Changing a nanobody against the pyrin domain of human Pyrin and HIN domain-containing protein 1

The target is the pyrin domain of human Pyrin and HIN domain-containing protein 1.

Target sequence: MANNYKKIVLLKGLEVINDYHFRIVKSLLSNDLKLNPKMKEEYDKIQIADLMEEKFPGDAGLGKLIEFFKEIPTLGDLAETLKREKLK

Starting nanobody, numbered sequentially along the chain: ELQLVESGGGLVQAGGSLTVSCAASGDLSGVFLMGWSRQAPGKERELVAEIISDGTTNYADTVKGRFTISRDNAKNTLYLQMNSLKPEDTAMYYCAAWTLSGGRVRGHWGQGTQVTVSG

The two are predicted to dock like this:
């Protein structure tokens, strides 16, 4: 169960968005993941998913992505997809 | 409170140029994304251009190469320079900003400025 949330975050969330949106997501997660400027520049989607699994209990990381994607322009459909995945 | 006021809209001939502006005031802390959207009569609002705090920009395919978004941080003003205008660019143009505060993302919108392109 807990490991399933990392796979959803990575494979259905982060891997689906382009580099532009990924830069936004890293910026939004900076305080929670304690990203310094070098980490924001260099960390890829896998490294961010690993950090999210480490820092967020249970499904909280997936919940954050859903809330961000709801508000970021053009990502609303992805937010709905993630909400459906979370419920499974 | 964050306030956004657009200006600079008007009537312009096809092939012409126009710059619209968005003056931002109030609490600008937490702004991570600003941009322009437009809405033509009978259509849904569509994204035109965005700029994030590191200066990276993103454009809709329909305006790429013709429009330029920029930001003057000293004046807290967002610009959209529109070149090679077409009648299809006729729309109300809205400035938007997104803030992160307390872990929550919120969108803020201006009232819009009308751009009309005649053939």
């Amino acid at each position: 169960m807990a490991n399933n949330y990392k796979k959803i975050v990575l494979l259905k969330g982060l891997e689906v968005i382009n580099d532009y949106h990924f830069r936004i997501v890293k910026s939004l997660l900076s305080n929670d993941l304690k990203l310094n400027p070098k980490m924001k520049e260099e960390y890829d989607k896998i490294q961010i998913a690993d950090l999210m699994e480490e820092k967020f209990p249970g499904d909280a990381g997936l919940g954050k992505l859903i809330e961000f994607f709801k508000e970021i322009p053009t990502l609303g459909d992805l937010a709905e997809t993630l909400k459906r995945e979370k419920l499974k | 409170e964050l306030q956004l006021v657009e200006s600079g809209g008007g009537l312009v001939q096809a092939g012409g140029s126009l710059t619209v502006s968005c003056a931002a005031s109030g609490d600008l802390s937490g702004v991570f994304l600003m941009g322009w959207s437009r809405q033509a009569p009978g259509k849904e609002r569509e994204l035109v251009a965005e700029i994030i705090s590191d200066g990276t920009t993103n454009y809709a395919d329909t305006v790429k190469g013709r429009f330029t978004i920029s930001r003057d941080n000293a004046k807290n003003t967002l610009y959209l320079q529109m070149n090679s205008l077409k009648p299809e660019d006729t729309a109300m143009y809205y400035c938007a900003a997104w803030t992160l505060s307390g872990g929550r993302v919120r969108g803020h919108w201006g009232q819009g400025t009308q751009v009309t392109v005649s053939g």

All structures and binding effects described here come from computation, and none has been measured.

The first mutant is E50R/T56V, in CDR2. In the starting design, our initial template, Glu50 hydrogen-bonds to the target's Tyr20 and lies against it, while Thr56 hydrogen-bonds to the target's Arg23. Our model estimates that the pair greatly diminishes binding, so the template stays. No reliable pose emerges. Reversing the charge at 50 and removing the hydroxyl at 56 could each cost a hydrogen bond, but we cannot separate their effects.

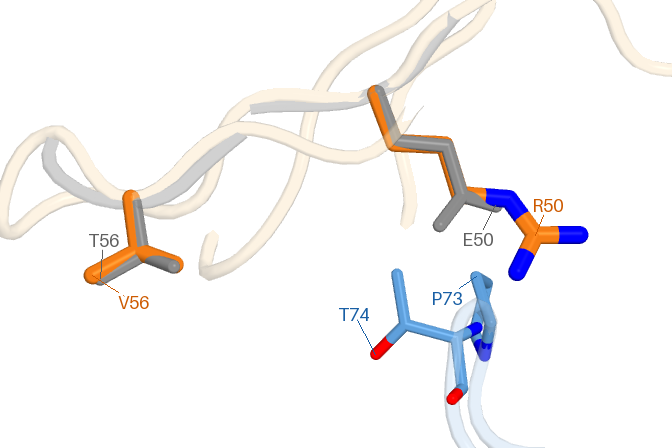
E50R/T56V near target Pro73 and Thr74, with the old binder laid onto the new pose, old side chains in gray, new ones in orange and target residues in blue. Only one of the repeated predictions is pictured each time, with dashes for its possible hydrogen bonds; the text goes by what most predictions agree on, which may be fewer bonds.

D54G/L100M changes Asp54, which forms a salt bridge with target Arg23, and Leu100 in CDR3, which rests on target Leu28. Against the template, the predicted outcome is a large loss. The model cannot place this nanobody with confidence. Glycine gives up the charge and may loosen the loop, though the flexible methionine could also be responsible.

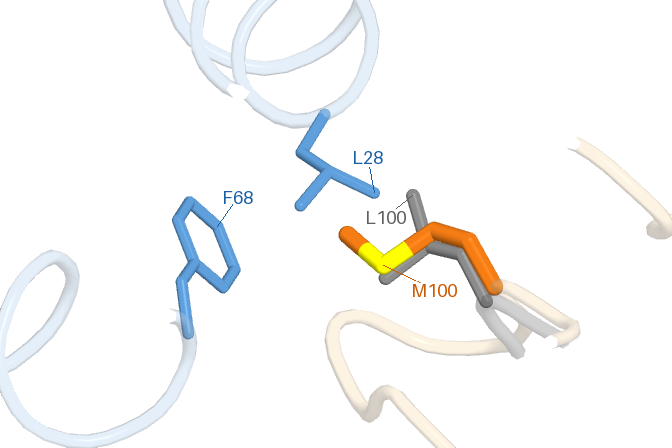
L100M with target Leu28 and Phe68.

L100F/V105I enlarges two CDR3 side chains: Leu100, on target Leu28, and Val105, which touches target Leu28, Phe68 and Glu71. The computed effect is favorable, and this mutant becomes the template. Phe100 reaches both Leu28 and Phe68, while Ile105 keeps Phe68 and Glu71 but leaves Leu28. The binder's Trp98 loses its hydrogen bond to the backbone of target Glu71. Fuller coverage of the hydrophobic patch probably outweighs that cost, with the credit going to the pair.

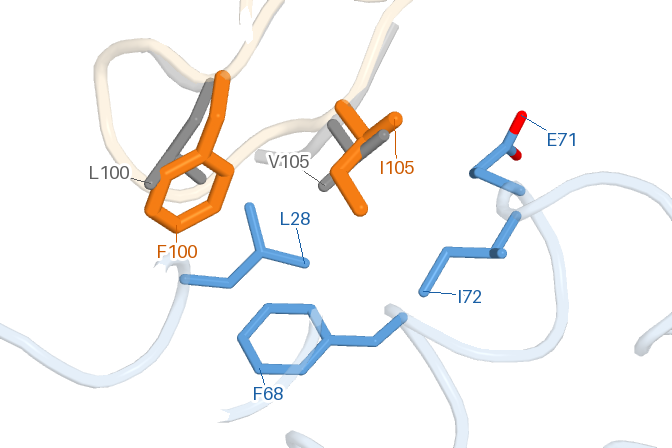
L100F/V105I with target Leu28, Phe68, Glu71 and Ile72.

F100V/I105H replaces the same two residues, which now cover target Leu28, Phe68 and Glu71 between them. The model estimates that it weakens binding. The nanobody sits differently: Val100 has no stable contact, and His105 lies against target Glu67 and Phe68, hydrogen-bonding to Glu67. The new polar interactions apparently do not repay the lost hydrophobic packing.

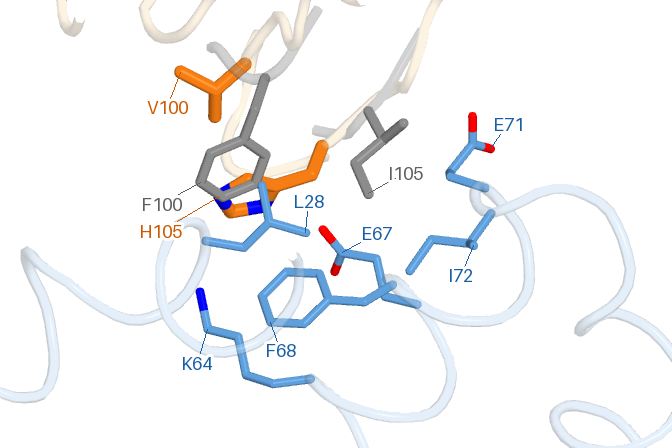
F100V/I105H with target Leu28, Lys64, Glu67, Phe68, Glu71 and Ile72.

I105F puts an aromatic ring where Ile105 meets target Phe68 and Glu71. Relative to the template, the predicted result is a large loss. Yet Phe105 keeps both partners and adds target Leu28 and Glu67, and the binder's Thr56 settles against target Arg23. These contacts do not explain the loss, though the ring may be too bulky to sit comfortably on a patch it shares with Phe100.

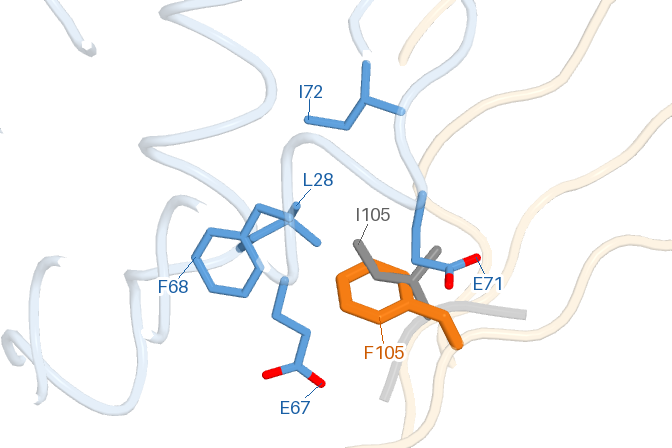
I105F with target Leu28, Glu67, Phe68, Glu71 and Ile72.

T99V/F100L changes Thr99, which has no consistent contact with the target, and returns Phe100, on target Leu28 and Phe68, to leucine. The modelled effect is unfavorable. Val99 likewise finds no partner, and Leu100 reaches only Leu28. Elsewhere, the binder's Leu33 and Thr56 gain packing against target Ile24 and Arg23, respectively, and Trp98 recovers its hydrogen bond. Losing the ring's contact with Phe68 is the likeliest cause, although the two changes are not separated.

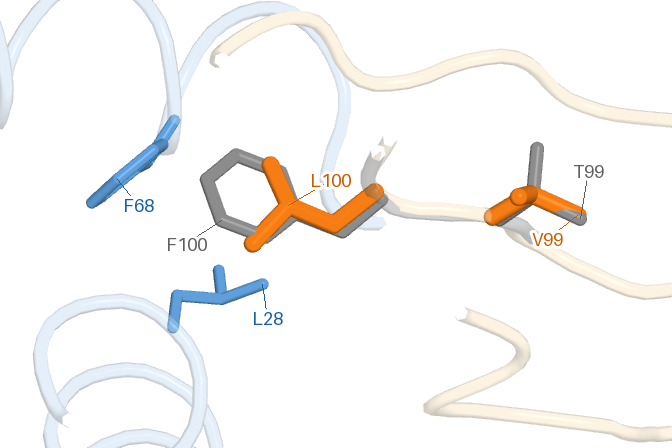
T99V/F100L with target Leu28 and Phe68.

I105T swaps the isoleucine on target Phe68 and Glu71 for a smaller, polar side chain that is also beta-branched. Our model estimates that this sharply reduces binding, and it finds no dependable pose. Threonine is close in shape to the original valine, so I suspect its hydroxyl is poorly suited to the surface of Phe68.

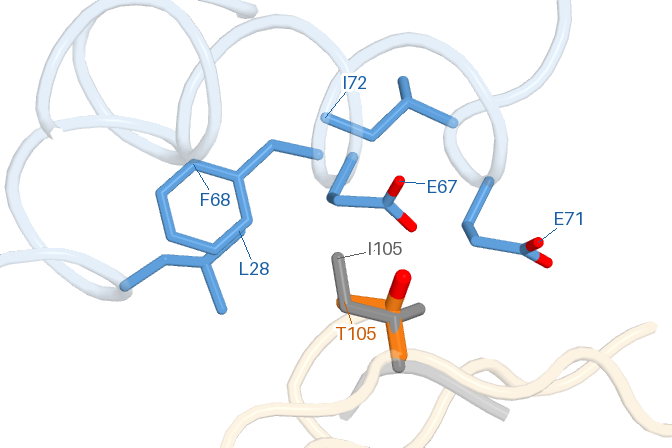
I105T with target Leu28, Glu67, Phe68, Glu71 and Ile72.

N58V/F100M alters both loops: Asn58 leans on target Tyr20, and Phe100 on target Leu28 and Phe68. Compared with the template, the computed outcome is a heavy loss. The pose changes, leaving Val58 against target Pro37 and Lys40 and Met100 without a lasting contact. Disturbing two anchoring points together may leave too little to hold the original orientation.

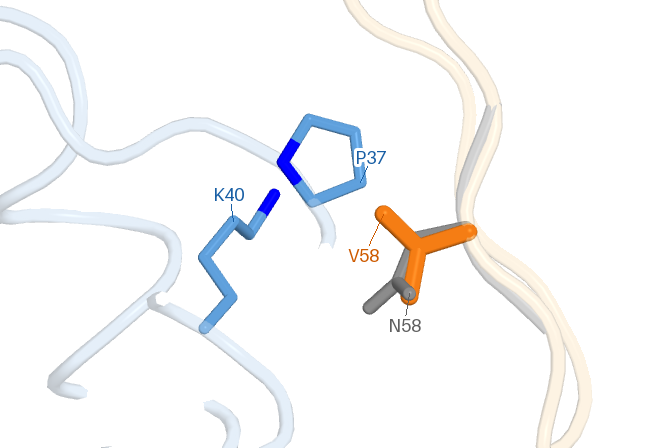
N58V with target Pro37 and Lys40, the old binder laid onto the new pose.

F100H exchanges the ring on target Leu28 and Phe68 for a smaller, more polar one. The predicted effect is strongly unfavorable. His100 keeps Leu28 but loses Phe68, while the binder's Ile105 picks up Leu28 and Thr56 packs against target Arg23. This single change suggests that aromatic character is not enough, and that the patch prefers the size and hydrophobicity of phenylalanine.

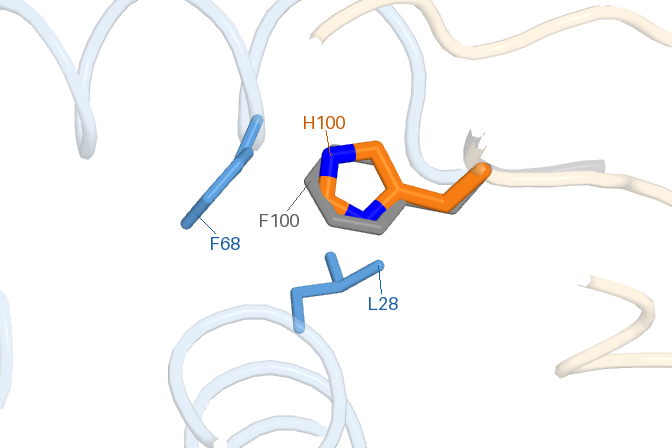
F100H with target Leu28 and Phe68.

I52T/T99V changes Ile52, which sits on target Tyr20 and Ile24, along with Thr99, which has no steady partner on the target. The model estimates that it boosts binding, and both changes join L100F/V105I in the template. Thr52 keeps the same partners, and Val99 still has none. The new contacts lie elsewhere: binder Leu47 meets target Pro73, Ile105 meets target Ile72, and Trp98 regains its bond to the Glu71 backbone. The nanobody may be seating itself a little differently. T99V also appeared in a losing mutant, but neither change has been tried alone, so neither gets sole credit.

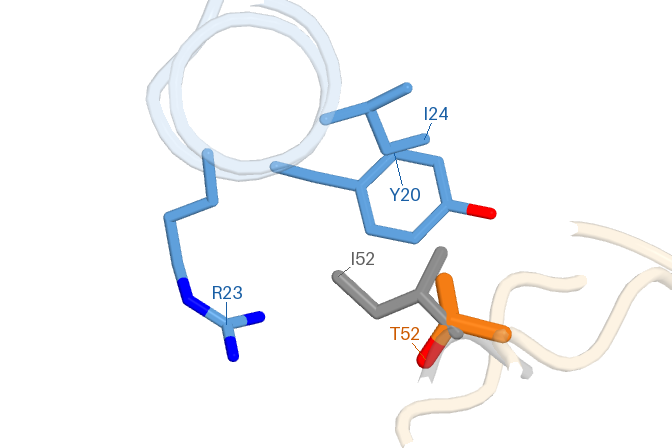
I52T with target Tyr20, Arg23 and Ile24.

T52V/G103E replaces Thr52, on target Tyr20 and Ile24, and Gly103, which only grazes target Phe68. Against the new template, the predicted outcome is a large loss, with no trustworthy pose. Valine is nearly the size of threonine, and isoleucine was accommodated here, so I suspect the glutamate more. It could put a charge beside the hydrophobic patch or restrict the bend of CDR3, but this mutant cannot establish that.

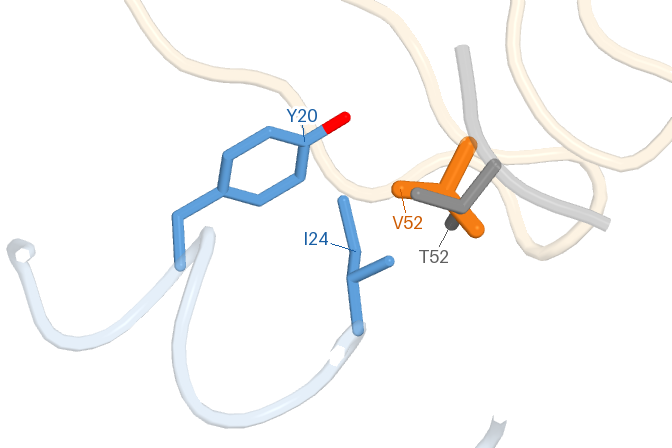
T52V with target Tyr20 and Ile24.

E50R/T52M lengthens two side chains around target Tyr20: Glu50, its hydrogen-bond partner, and Thr52, which also touches target Ile24. The computed effect is strongly unfavorable, and the placement of the nanobody is uncertain. Both mutants carrying Arg50 fare badly, which hints that arginine cannot stand in for the carboxylate, although methionine may add crowding of its own.

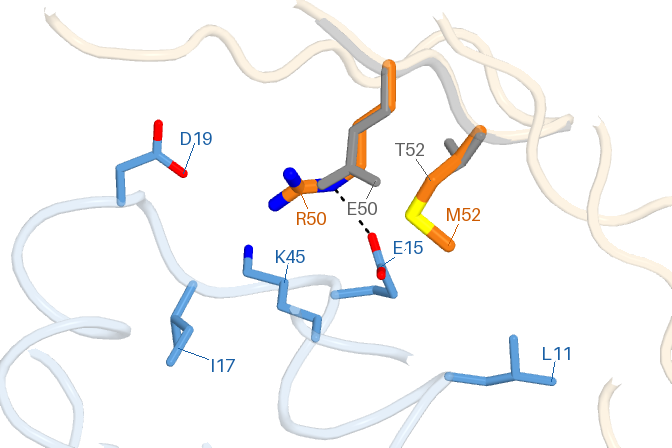
E50R/T52M with target Leu11, Glu15, Ile17, Asp19 and Lys45, the old binder laid onto the new pose.

E50M/N58L puts hydrophobic side chains in place of Glu50 and Asn58, both of which contact target Tyr20. Our model estimates that binding falls steeply, and it offers no convincing pose. Methionine is a poor substitute for glutamate as a hydrogen-bond acceptor, so the tyrosine may be missing a polar partner. The leucine could contribute as well.

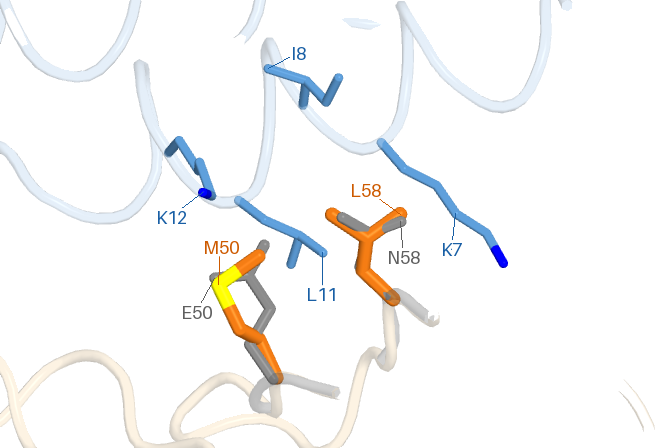
E50M/N58L with target Lys7, Ile8, Leu11 and Lys12, the old binder laid onto the new pose.

T56L replaces Thr56, which in this template touches target Tyr20 and hydrogen-bonds to target Arg23. With the template as the comparison, the predicted outcome is a gain, and the change is kept. Leu56 lies against both Tyr20 and Arg23. The hydrogen bond goes, as do the binder's Asp54 salt bridge and the contacts of Leu47 and Ile105 with target Pro73 and Ile72, respectively. Packing leucine against the tyrosine ring and the aliphatic part of the arginine plausibly more than repays those losses.

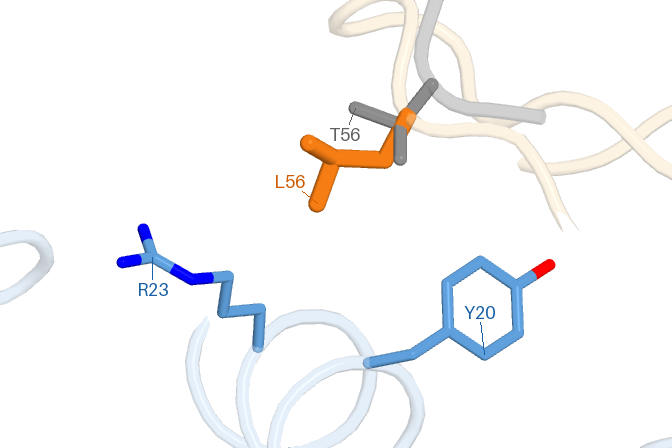
T56L with target Tyr20 and Arg23.

The best design overall is I52T/T56L/T99V/L100F/V105I. It is predicted to bind far better than the starting nanobody, and its interface is modelled with confidence.

Final sequence: ELQLVESGGGLVQAGGSLTVSCAASGDLSGVFLMGWSRQAPGKERELVAEITSDGLTNYADTVKGRFTISRDNAKNTLYLQMNSLKPEDTAMYYCAAWVFSGGRIRGHWGQGTQVTVSG

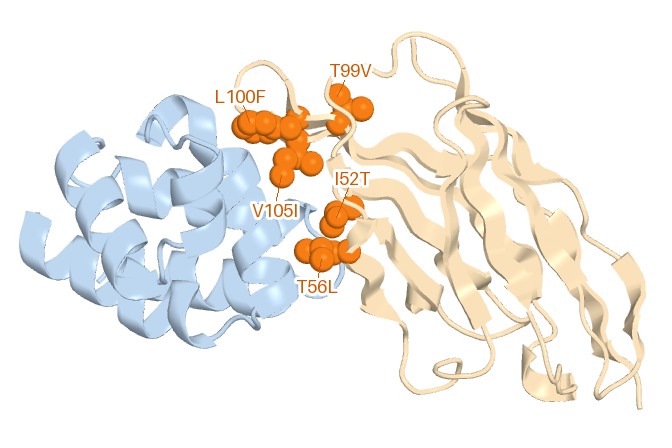
The whole final complex, with the target in pale blue, the binder in pale orange and the side chains that differ from the start as orange spheres.

The predictions favor a binder that covers two hydrophobic areas on the target's helices. At target Leu28 and Phe68, they prefer phenylalanine at binder position 100 and a medium-sized aliphatic residue, isoleucine, at 105. Around target Tyr20, Arg23 and Ile24, they prefer leucine at 56 and threonine at 52, the latter tested only alongside Val99. Glu50 and Asn58 are best left against Tyr20, since every mutant that changes them loses, though always with a second change present. The binder's Phe32 on target Ile24 and Leu28, Leu33 and Trp98 on target Pro73, and the bond from Trp98 to the Glu71 backbone complete the interface, but those positions were never varied.

The predictions disfavor smaller or more polar residues at binder position 100, polar or aromatic ones at 105 and, less certainly, glycine at 54 or glutamate at 103. They reward fit more than added contacts: Phe105 touches more of the target and fares much worse, whereas Leu56 costs polar interactions and still improves predicted binding.